The target was the proteinase inhibitor I42 chagasin from Negativicutes: MKLIDVFESDYGQIIILPMDATLRVFLEEKPSTGYRWQVEGRSNCLKMVSHEFLAKSDPAIGAGGTAVFYFKPVKPGYCSLSLKLWRSWEGDKSIIKQFQIAVSVISG

The starting nanobody, numbered sequentially like the target, was: QVQLQESGGGLVQAGGSLRLSCAASGNIVSRYIMGWYRQAPGKEREFVAAIALDGKTLYADSVKGRFTISRDNAKNTVYLQMNSLKPEDTAVYYCASNGNNYWGQGTQVTVSS

Folding the sequences together gives this model.
């Protein structure tokens, strides 16, 4: 399984993704605050296949961790991937952070 | 509110050149991946070119070597230099920011044989 990892520092970049690879997006999250990352819109070249949270091993009170989003390509092409950090029950005005990349899915 | 306005389209003979401009409101050209798309009559919109924040570019295979995307952060403007134009490049050209629903109204490019 080929993995292409993307982090918050990759904001605004173009990512080349082979059809046989999985894209993993790593985003910092503190769930105790109620803020969660969520995929914004739909992408016509990618699908989200799973989402997990990796807590920090540090025992600090209120410690956060990393939200990890897994995407698989569905077809070659160029598309965007956007996520927002928000409290969904408060709506768009609660968005405190965004993450955006472009993905070029290539065959072969 | 983000607004995008394309300009620079027109009628040109095959082999000619045009330069498209996309003026953006707000400070979005320096903060977002910017791109050009085109739609010919009866066809779906297709990707043409994109420029990342670090300056890396990506082109559709049909335009590689002929088109160049660039941006001027100070003017909040994105450009598309189109050289060696072909009749199949005829389309309405749209500027857009990555992941946004904001599109300009488009500018018509017509390439005659």

All structures and binding outcomes here were predicted by computation, and none was measured.

## Mutant 1

Tyr32Ser + Ala52Tyr changed two nanobody residues: Tyr32 in CDR1, which lay against target Gln100, and Ala52 in CDR2, which met target Gln13 and Ile14. Think of this pair as a large downgrade to predicted binding from the starting design. No reliable complex emerged. Tyrosine may have overfilled alanine's space, though neither replacement was tested alone.

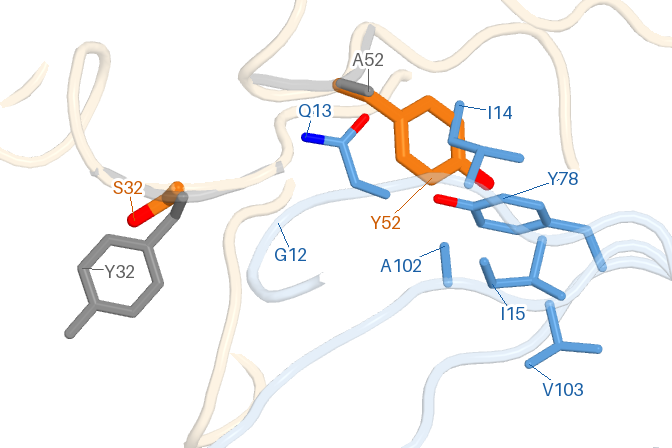
Ala52Tyr + Tyr32Ser laid onto the starting pose near target Gln13 and Ile14, with old side chains gray, new ones orange and target residues blue. Dashes in these pictures mark polar contacts in a single prediction; the text follows the consensus of the predictions, so the two can differ.

## Mutant 2

Gly99Ser altered a CDR3 residue that only grazed target Ser80 and Ser82. Swapped into the running best, still the starting design, it left predicted binding about the same and was not kept. Serine brushed target Ser82 and Gln100, apparently gaining little from its hydroxyl.

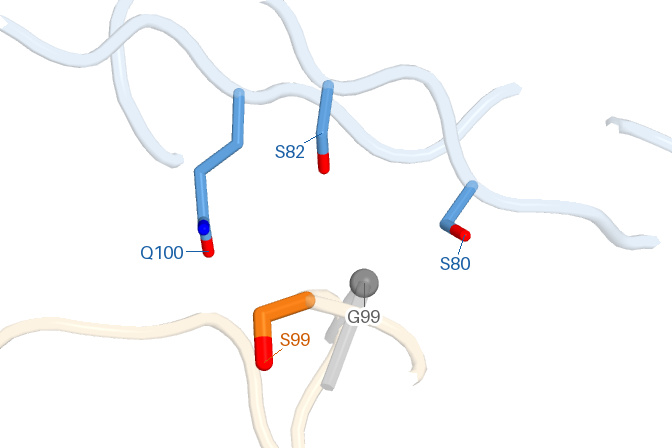
Gly99Ser beside target Ser80, Ser82 and Gln100.

## Mutant 3

Ile33Gln replaced a CDR1 side chain nestled against target Gly12, Ile101 and Ala102. The sequence containing it was predicted to bind far more loosely. The complex could not be modelled with confidence. This largely nonpolar patch probably suited isoleucine's compact hydrocarbon better than a flexible amide.

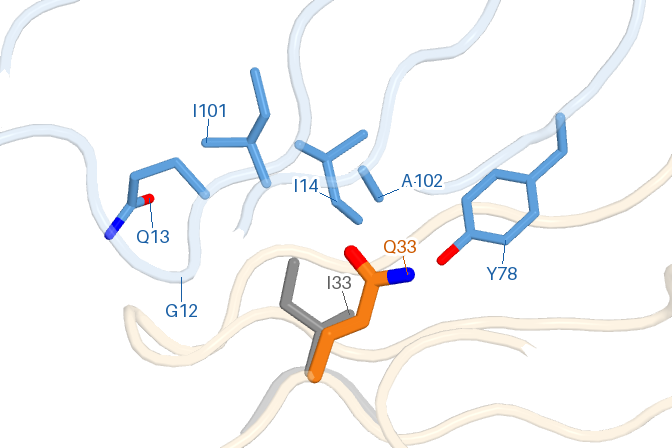
Ile33Gln laid onto the starting pose near target Gly12, Ile101 and Ala102.

## Mutant 4

Asn98Arg + Gly99Lys put two positive charges in CDR3. Asn98 had rested on target Ser80 and hydrogen-bonded to the backbone of target Ile101, while Gly99 skimmed target Ser80 and Ser82. As a variant of the running best, this was a much weaker predicted binder. Its placement was uncertain, perhaps because two long, charged side chains fitted poorly against the target's strands.

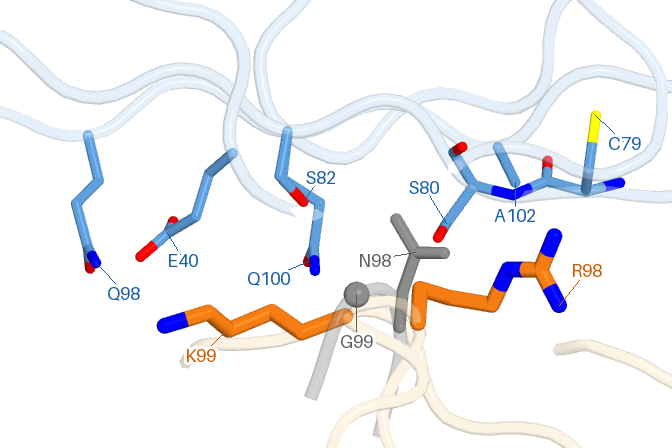
Asn98Arg + Gly99Lys near target Ser80, Ser82, Gln100 and Ala102.

## Mutant 5

Ala50Trp + Asp54Asn changed CDR2, where Ala50 touched only target Tyr78 and Asp54 leaned on target Gln13. Think of this pair as a predicted upgrade to binding, and the new running best.

Trp50 spread across target Ile14, Tyr78, Cys79, Ala102 and Val103, and nanobody Leu58 gained contact with target Ile16. Asn54 hardly reached target Gln13. The indole plausibly covered hydrophobic surface that alanine had left open, although its contribution was not isolated.

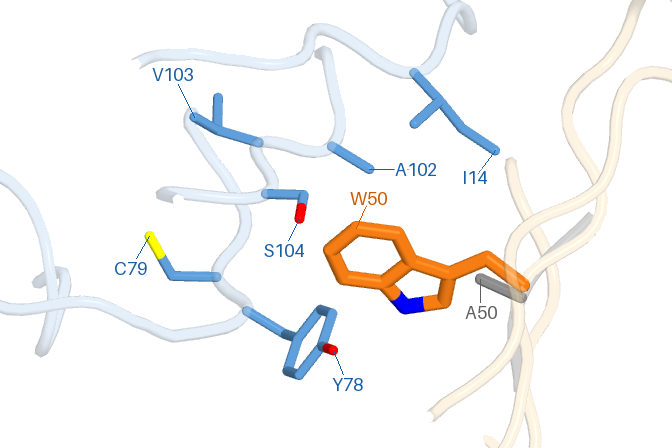
Ala50Trp among target Ile14, Tyr78, Cys79, Ala102 and Val103.

## Mutant 6

Leu53Lys replaced a CDR2 residue that lay against target Tyr11 and Gly12 and shared a backbone hydrogen bond with the latter. Swapped into the running best, it impaired predicted binding. Lysine kept those contacts, but nanobody Arg31 lost its backbone hydrogen bond to target Tyr11. A flexible, charged chain may have seated this loop less well than leucine.

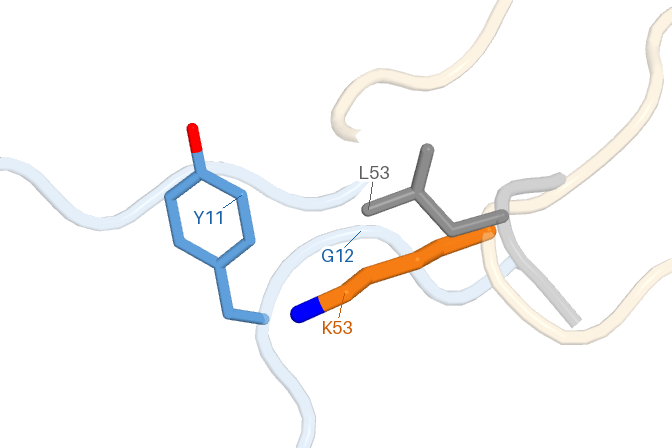
Leu53Lys beside target Tyr11 and Gly12.

## Mutant 7

Ile33Trp + Asn54Tyr + Leu58Glu spanned CDR1 and CDR2. Ile33 had sat on target Gly12, Ile101 and Ala102, Asn54 had grazed target Gln13, and Leu58 had covered target Ile14, Ile16 and Tyr78. The sequence containing all three was expected to bind far more loosely. No dependable pose was found. Crowding at position 33 or charge on Leu58's hydrophobic patch could have been responsible.

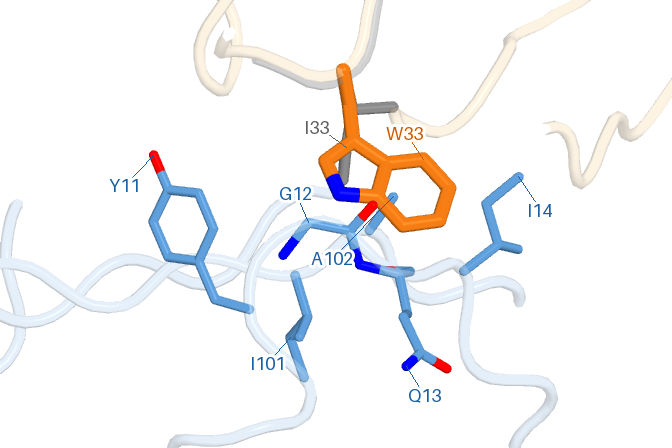
Ile33Trp laid onto the running best's pose near target Gly12, Ile101 and Ala102.

## Mutant 8

Leu53Ser shortened the side chain resting on target Tyr11 and Gly12. As a variant of the running best, it was a far weaker predicted binder. Serine kept the backbone hydrogen bond to target Gly12 and added another, but the packing vanished, as did nanobody Arg31's bond to target Tyr11. Leucine's nonpolar contact seemed to matter more than an extra hydrogen bond.

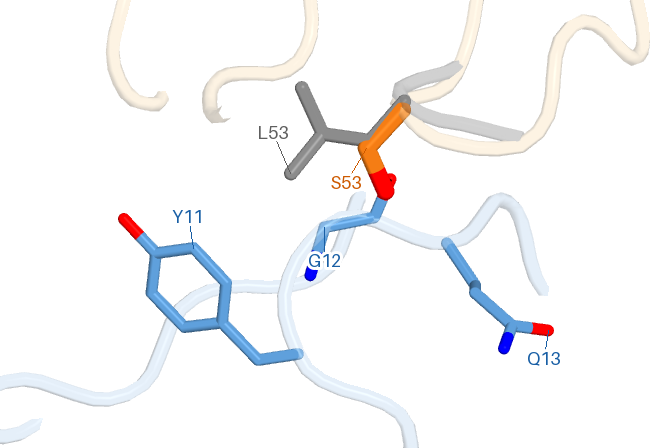
Leu53Ser beside target Tyr11, Gly12 and Gln13.

## Mutant 9

Leu53Phe + Lys56Ile + Leu58Glu all fell in CDR2. Leu53 had met target Tyr11 and Gly12, Lys56 had brushed target Ile14, and Leu58 had covered target Ile14, Ile16 and Tyr78. Think of the trio as a large predicted downgrade. The binding arrangement was unresolved. As in mutant 7, a carboxylate on hydrophobic surface was one suspect among several.

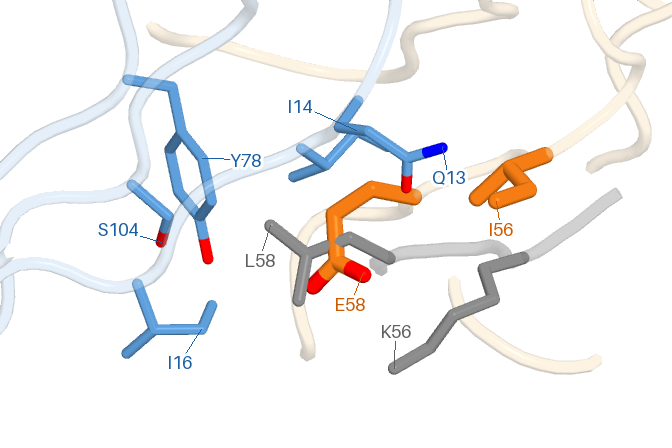
Leu58Glu + Lys56Ile near target Ile14, Ile16 and Tyr78.

## Mutant 10

Tyr32Asn + Asn98Glu + Asn100Ala changed CDR1 and CDR3. In the running best, Tyr32 only skimmed target Tyr11, Gln98 and Gln100, Asn98 rested on target Ser80 and Ala102, and nanobody Asn100 made no lasting contact. Swapped in together, these replacements boosted predicted binding and were carried forward.

Asn32 and the backbone of Ile33 both hydrogen-bonded to target Gln100, and Glu98's backbone bonded to target Ser80. Ala100 stayed clear of the target. Better polar pairing probably helped, but no single replacement could be credited.

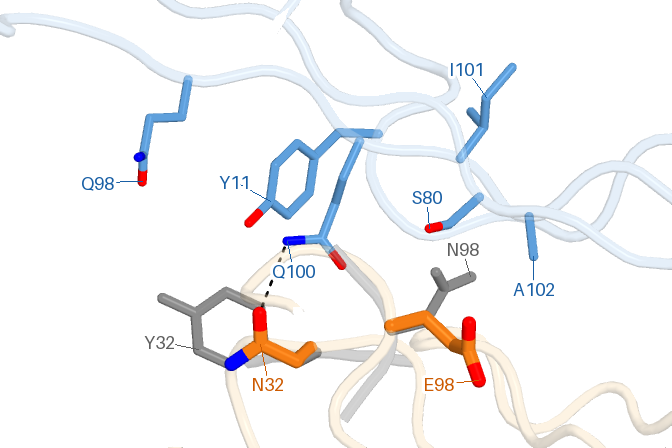
Asn98Glu + Tyr32Asn near target Tyr11, Ser80 and Gln100.

## Mutant 11

Leu53Gln + Asn54Tyr changed CDR2 neighbors. Leu53 had engaged target Tyr11 and Gly12, and Asn54 by now touched and hydrogen-bonded to target Gln13. The sequence containing both was predicted to bind much more loosely.

Gln53 kept only target Tyr11, which Tyr54 scarcely reached. Nanobody Ala52 left target Gln13 and Asn32 lost its bond to target Gln100. A new backbone bond from Gly99 to target Ser80 apparently could not offset this loosening.

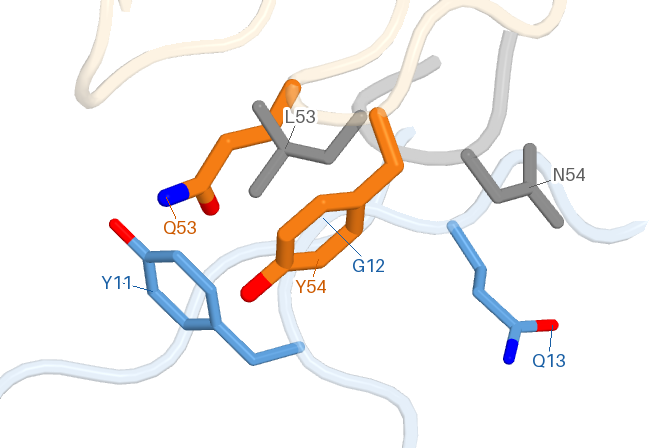
Leu53Gln + Asn54Tyr beside target Tyr11, Gly12 and Gln13.

## Mutant 12

Ile33Gly + Ala52Trp shifted bulk from CDR1 to CDR2. Ile33 had contacted target Gly12, Ile101 and Ala102 and bonded to target Gln100, while Ala52 sat against target Gln13 and Ile14. As a variant of the running best, this was a much weaker predicted binder. No trustworthy complex formed. Glycine may have left a cavity, and tryptophan may have crowded the target.

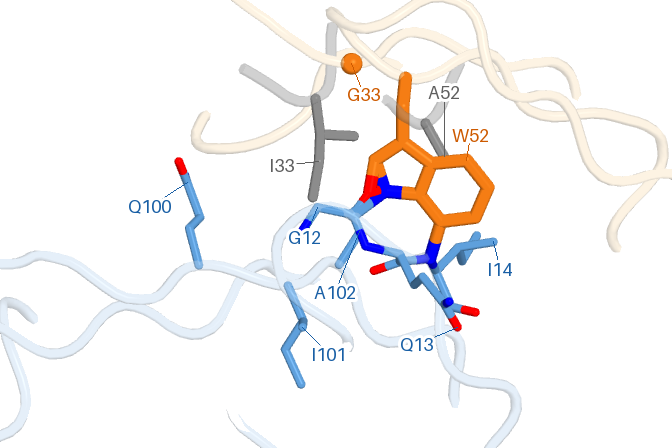
Ala52Trp + Ile33Gly near target Gly12, Gln13, Ile14 and Ala102.

## Mutant 13

Asn32Arg + Thr57Ile + Leu58Trp enlarged three residues. Asn32 had hydrogen-bonded to target Gln100, Thr57 had grazed target Ile14, and Leu58 had covered target Ile14, Ile16 and Tyr78. Think of this set as a steep downgrade to predicted binding. With the pose uncertain, the cause was unclear, though Trp58 may have competed for space with Trp50.

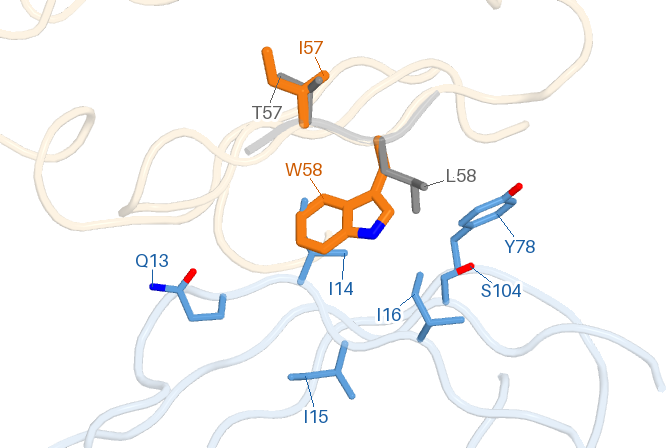
Leu58Trp + Thr57Ile laid onto the running best's pose near target Ile14, Ile16 and Tyr78.

## Mutant 14

Leu53Phe + Leu58Thr replaced two CDR2 leucines, the first on target Tyr11 and Gly12, the second on target Ile14, Ile16 and Tyr78. Swapped into the running best, the pair severely impaired predicted binding. The model settled on no clear pose. Phenylalanine may have been the wrong shape, or threonine too short and polar.

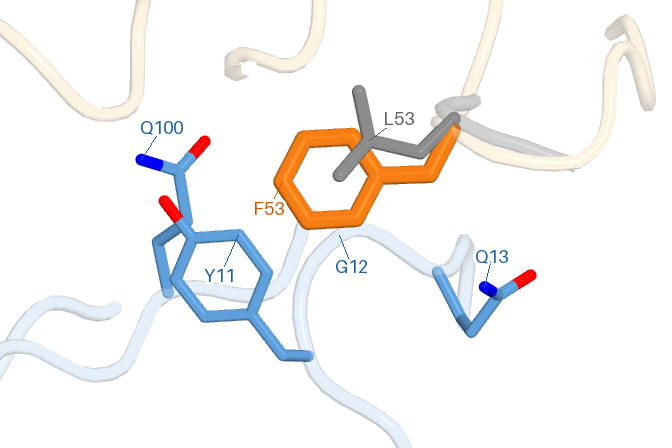
Leu53Phe laid onto the running best's pose near target Tyr11 and Gly12.

## Mutant 15

Gly99Ala added a methyl group where CDR3 lightly touched target Ser82 and Gln100. The sequence containing it was predicted to bind more tightly and became the running best.

Ala99 rested on target Gln100, and its backbone hydrogen-bonded to target Ser80 and Ser82. Glu98 gained packing and hydrogen bonds with target Ser80, although Asn54 let go of target Gln13. Alanine may have steadied the loop while adding nonpolar contact. Serine had brought no such gain, but it was more polar and was tested before the neighboring residues changed.

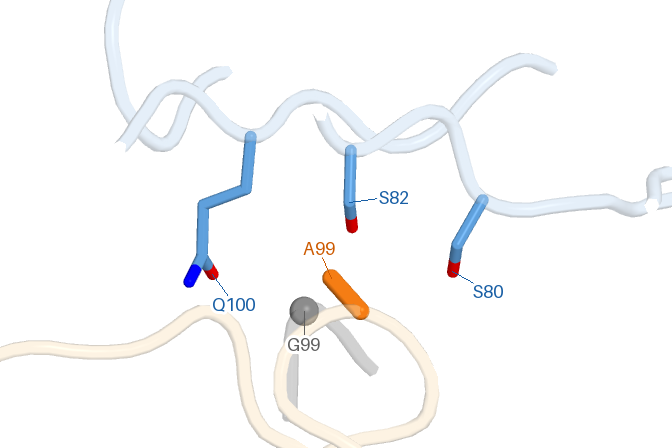
Gly99Ala beside target Ser80, Ser82 and Gln100.

## Mutant 16

Asn32Leu + Leu53Asp + Leu58Lys reversed the polarity of three contacts. Asn32 had touched and bonded to target Gln100, Leu53 had engaged target Tyr11 and Gly12, and Leu58 had covered target Ile14 and Tyr78. As a variant of the running best, this was a far weaker predicted binder. No credible pose emerged, plausibly because a hydrogen-bonding amide was gone and two nonpolar contacts had become charged.

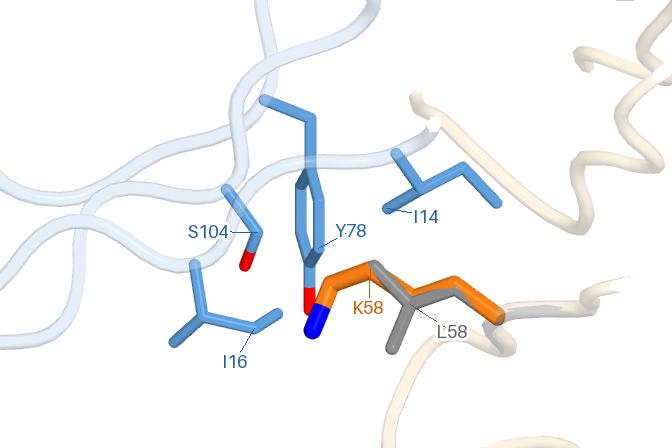
Leu58Lys laid onto the running best's pose near target Ile14, Ile16 and Tyr78.

## Mutant 17

Asn32Gly + Ile33Val trimmed CDR1. Both old residues had touched and bonded to target Gln100, and Ile33 had also met target Gly12, Ile101 and Ala102. Think of the pair as a predicted downgrade.

Gly32 made no stable contact, and Val33 retained only target Gly12 and Ala102. Glu98 and Ala99 lost some of their hold on target Ser80, while Asn54 regained target Gln13. Releasing target Gln100 may have unsettled CDR3 too.

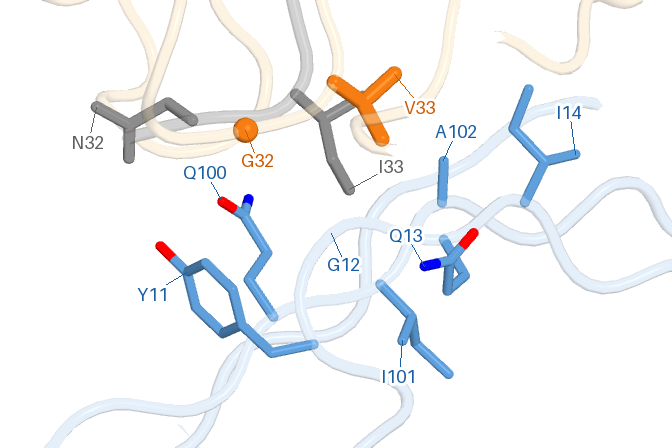
Ile33Val + Asn32Gly near target Gly12, Gln100, Ile101 and Ala102.

## Mutant 18

Arg31Tyr changed a CDR1 residue whose backbone hydrogen-bonded to target Tyr11. Swapped into the running best, it impaired predicted binding. That bond survived, but Ile33 lost target Gln100 and Glu98 lost its bond to the backbone of target Ser80. The local contacts did not explain these more distant losses.

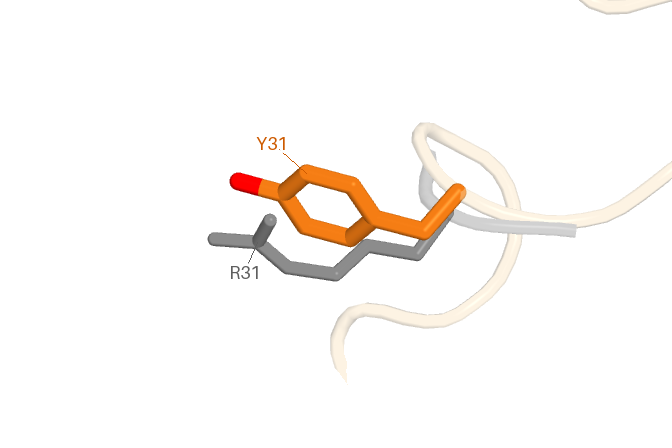
Arg31Tyr, with no target residue close enough to be drawn.

## What the predictions favored

The overall best was mutant 15, carrying Tyr32Asn + Ala50Trp + Asp54Asn + Asn98Glu + Gly99Ala + Asn100Ala. It had a confidently modelled interface and far better predicted binding than the start.

Its sequence was: QVQLQESGGGLVQAGGSLRLSCAASGNIVSRNIMGWYRQAPGKEREFVAWIALNGKTLYADSVKGRFTISRDNAKNTVYLQMNSLKPEDTAVYYCASEAANYWGQGTQVTVSS

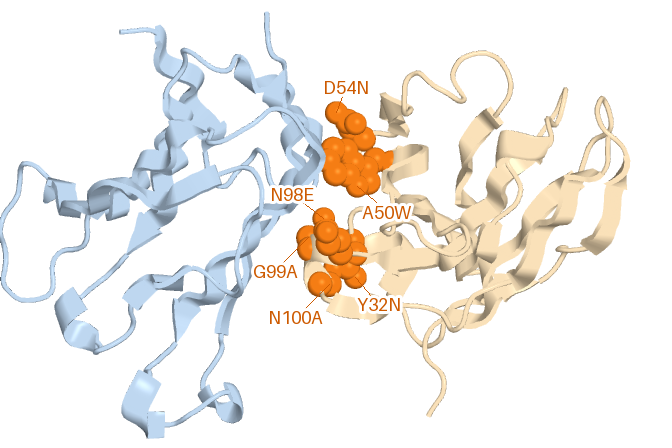
The final complex, with the target pale blue, the nanobody pale orange and side chains differing from the start as orange spheres.

The predictions favored a fitted hydrophobic center. Nanobody Trp50 supplied a broad ring over the target strands bearing Ile14, Tyr78 and Ala102, helped by Leu58 and framework Phe47. Ile33 provided a branched hydrocarbon against target Gly12, Ile101 and Ala102, and Leu53 did likewise at target Tyr11 and Gly12. Position 52 appeared to need a small residue.

Around that center, they favored polar pairing: Asn32's amide with target Gln100, Glu98 with target Ser80, and a small Ala99 whose backbone reached target Ser80 and Ser82. Arg31 was preferred to tyrosine, even though its contact ran through the backbone.

Single replacements argued against polar side chains at positions 33 and 53. With less certainty, since they came only in combinations, the predictions also disfavored aromatics at 52, charge or a different size at 58, trimming 32 and 33 together, and paired positive charges at 98 and 99.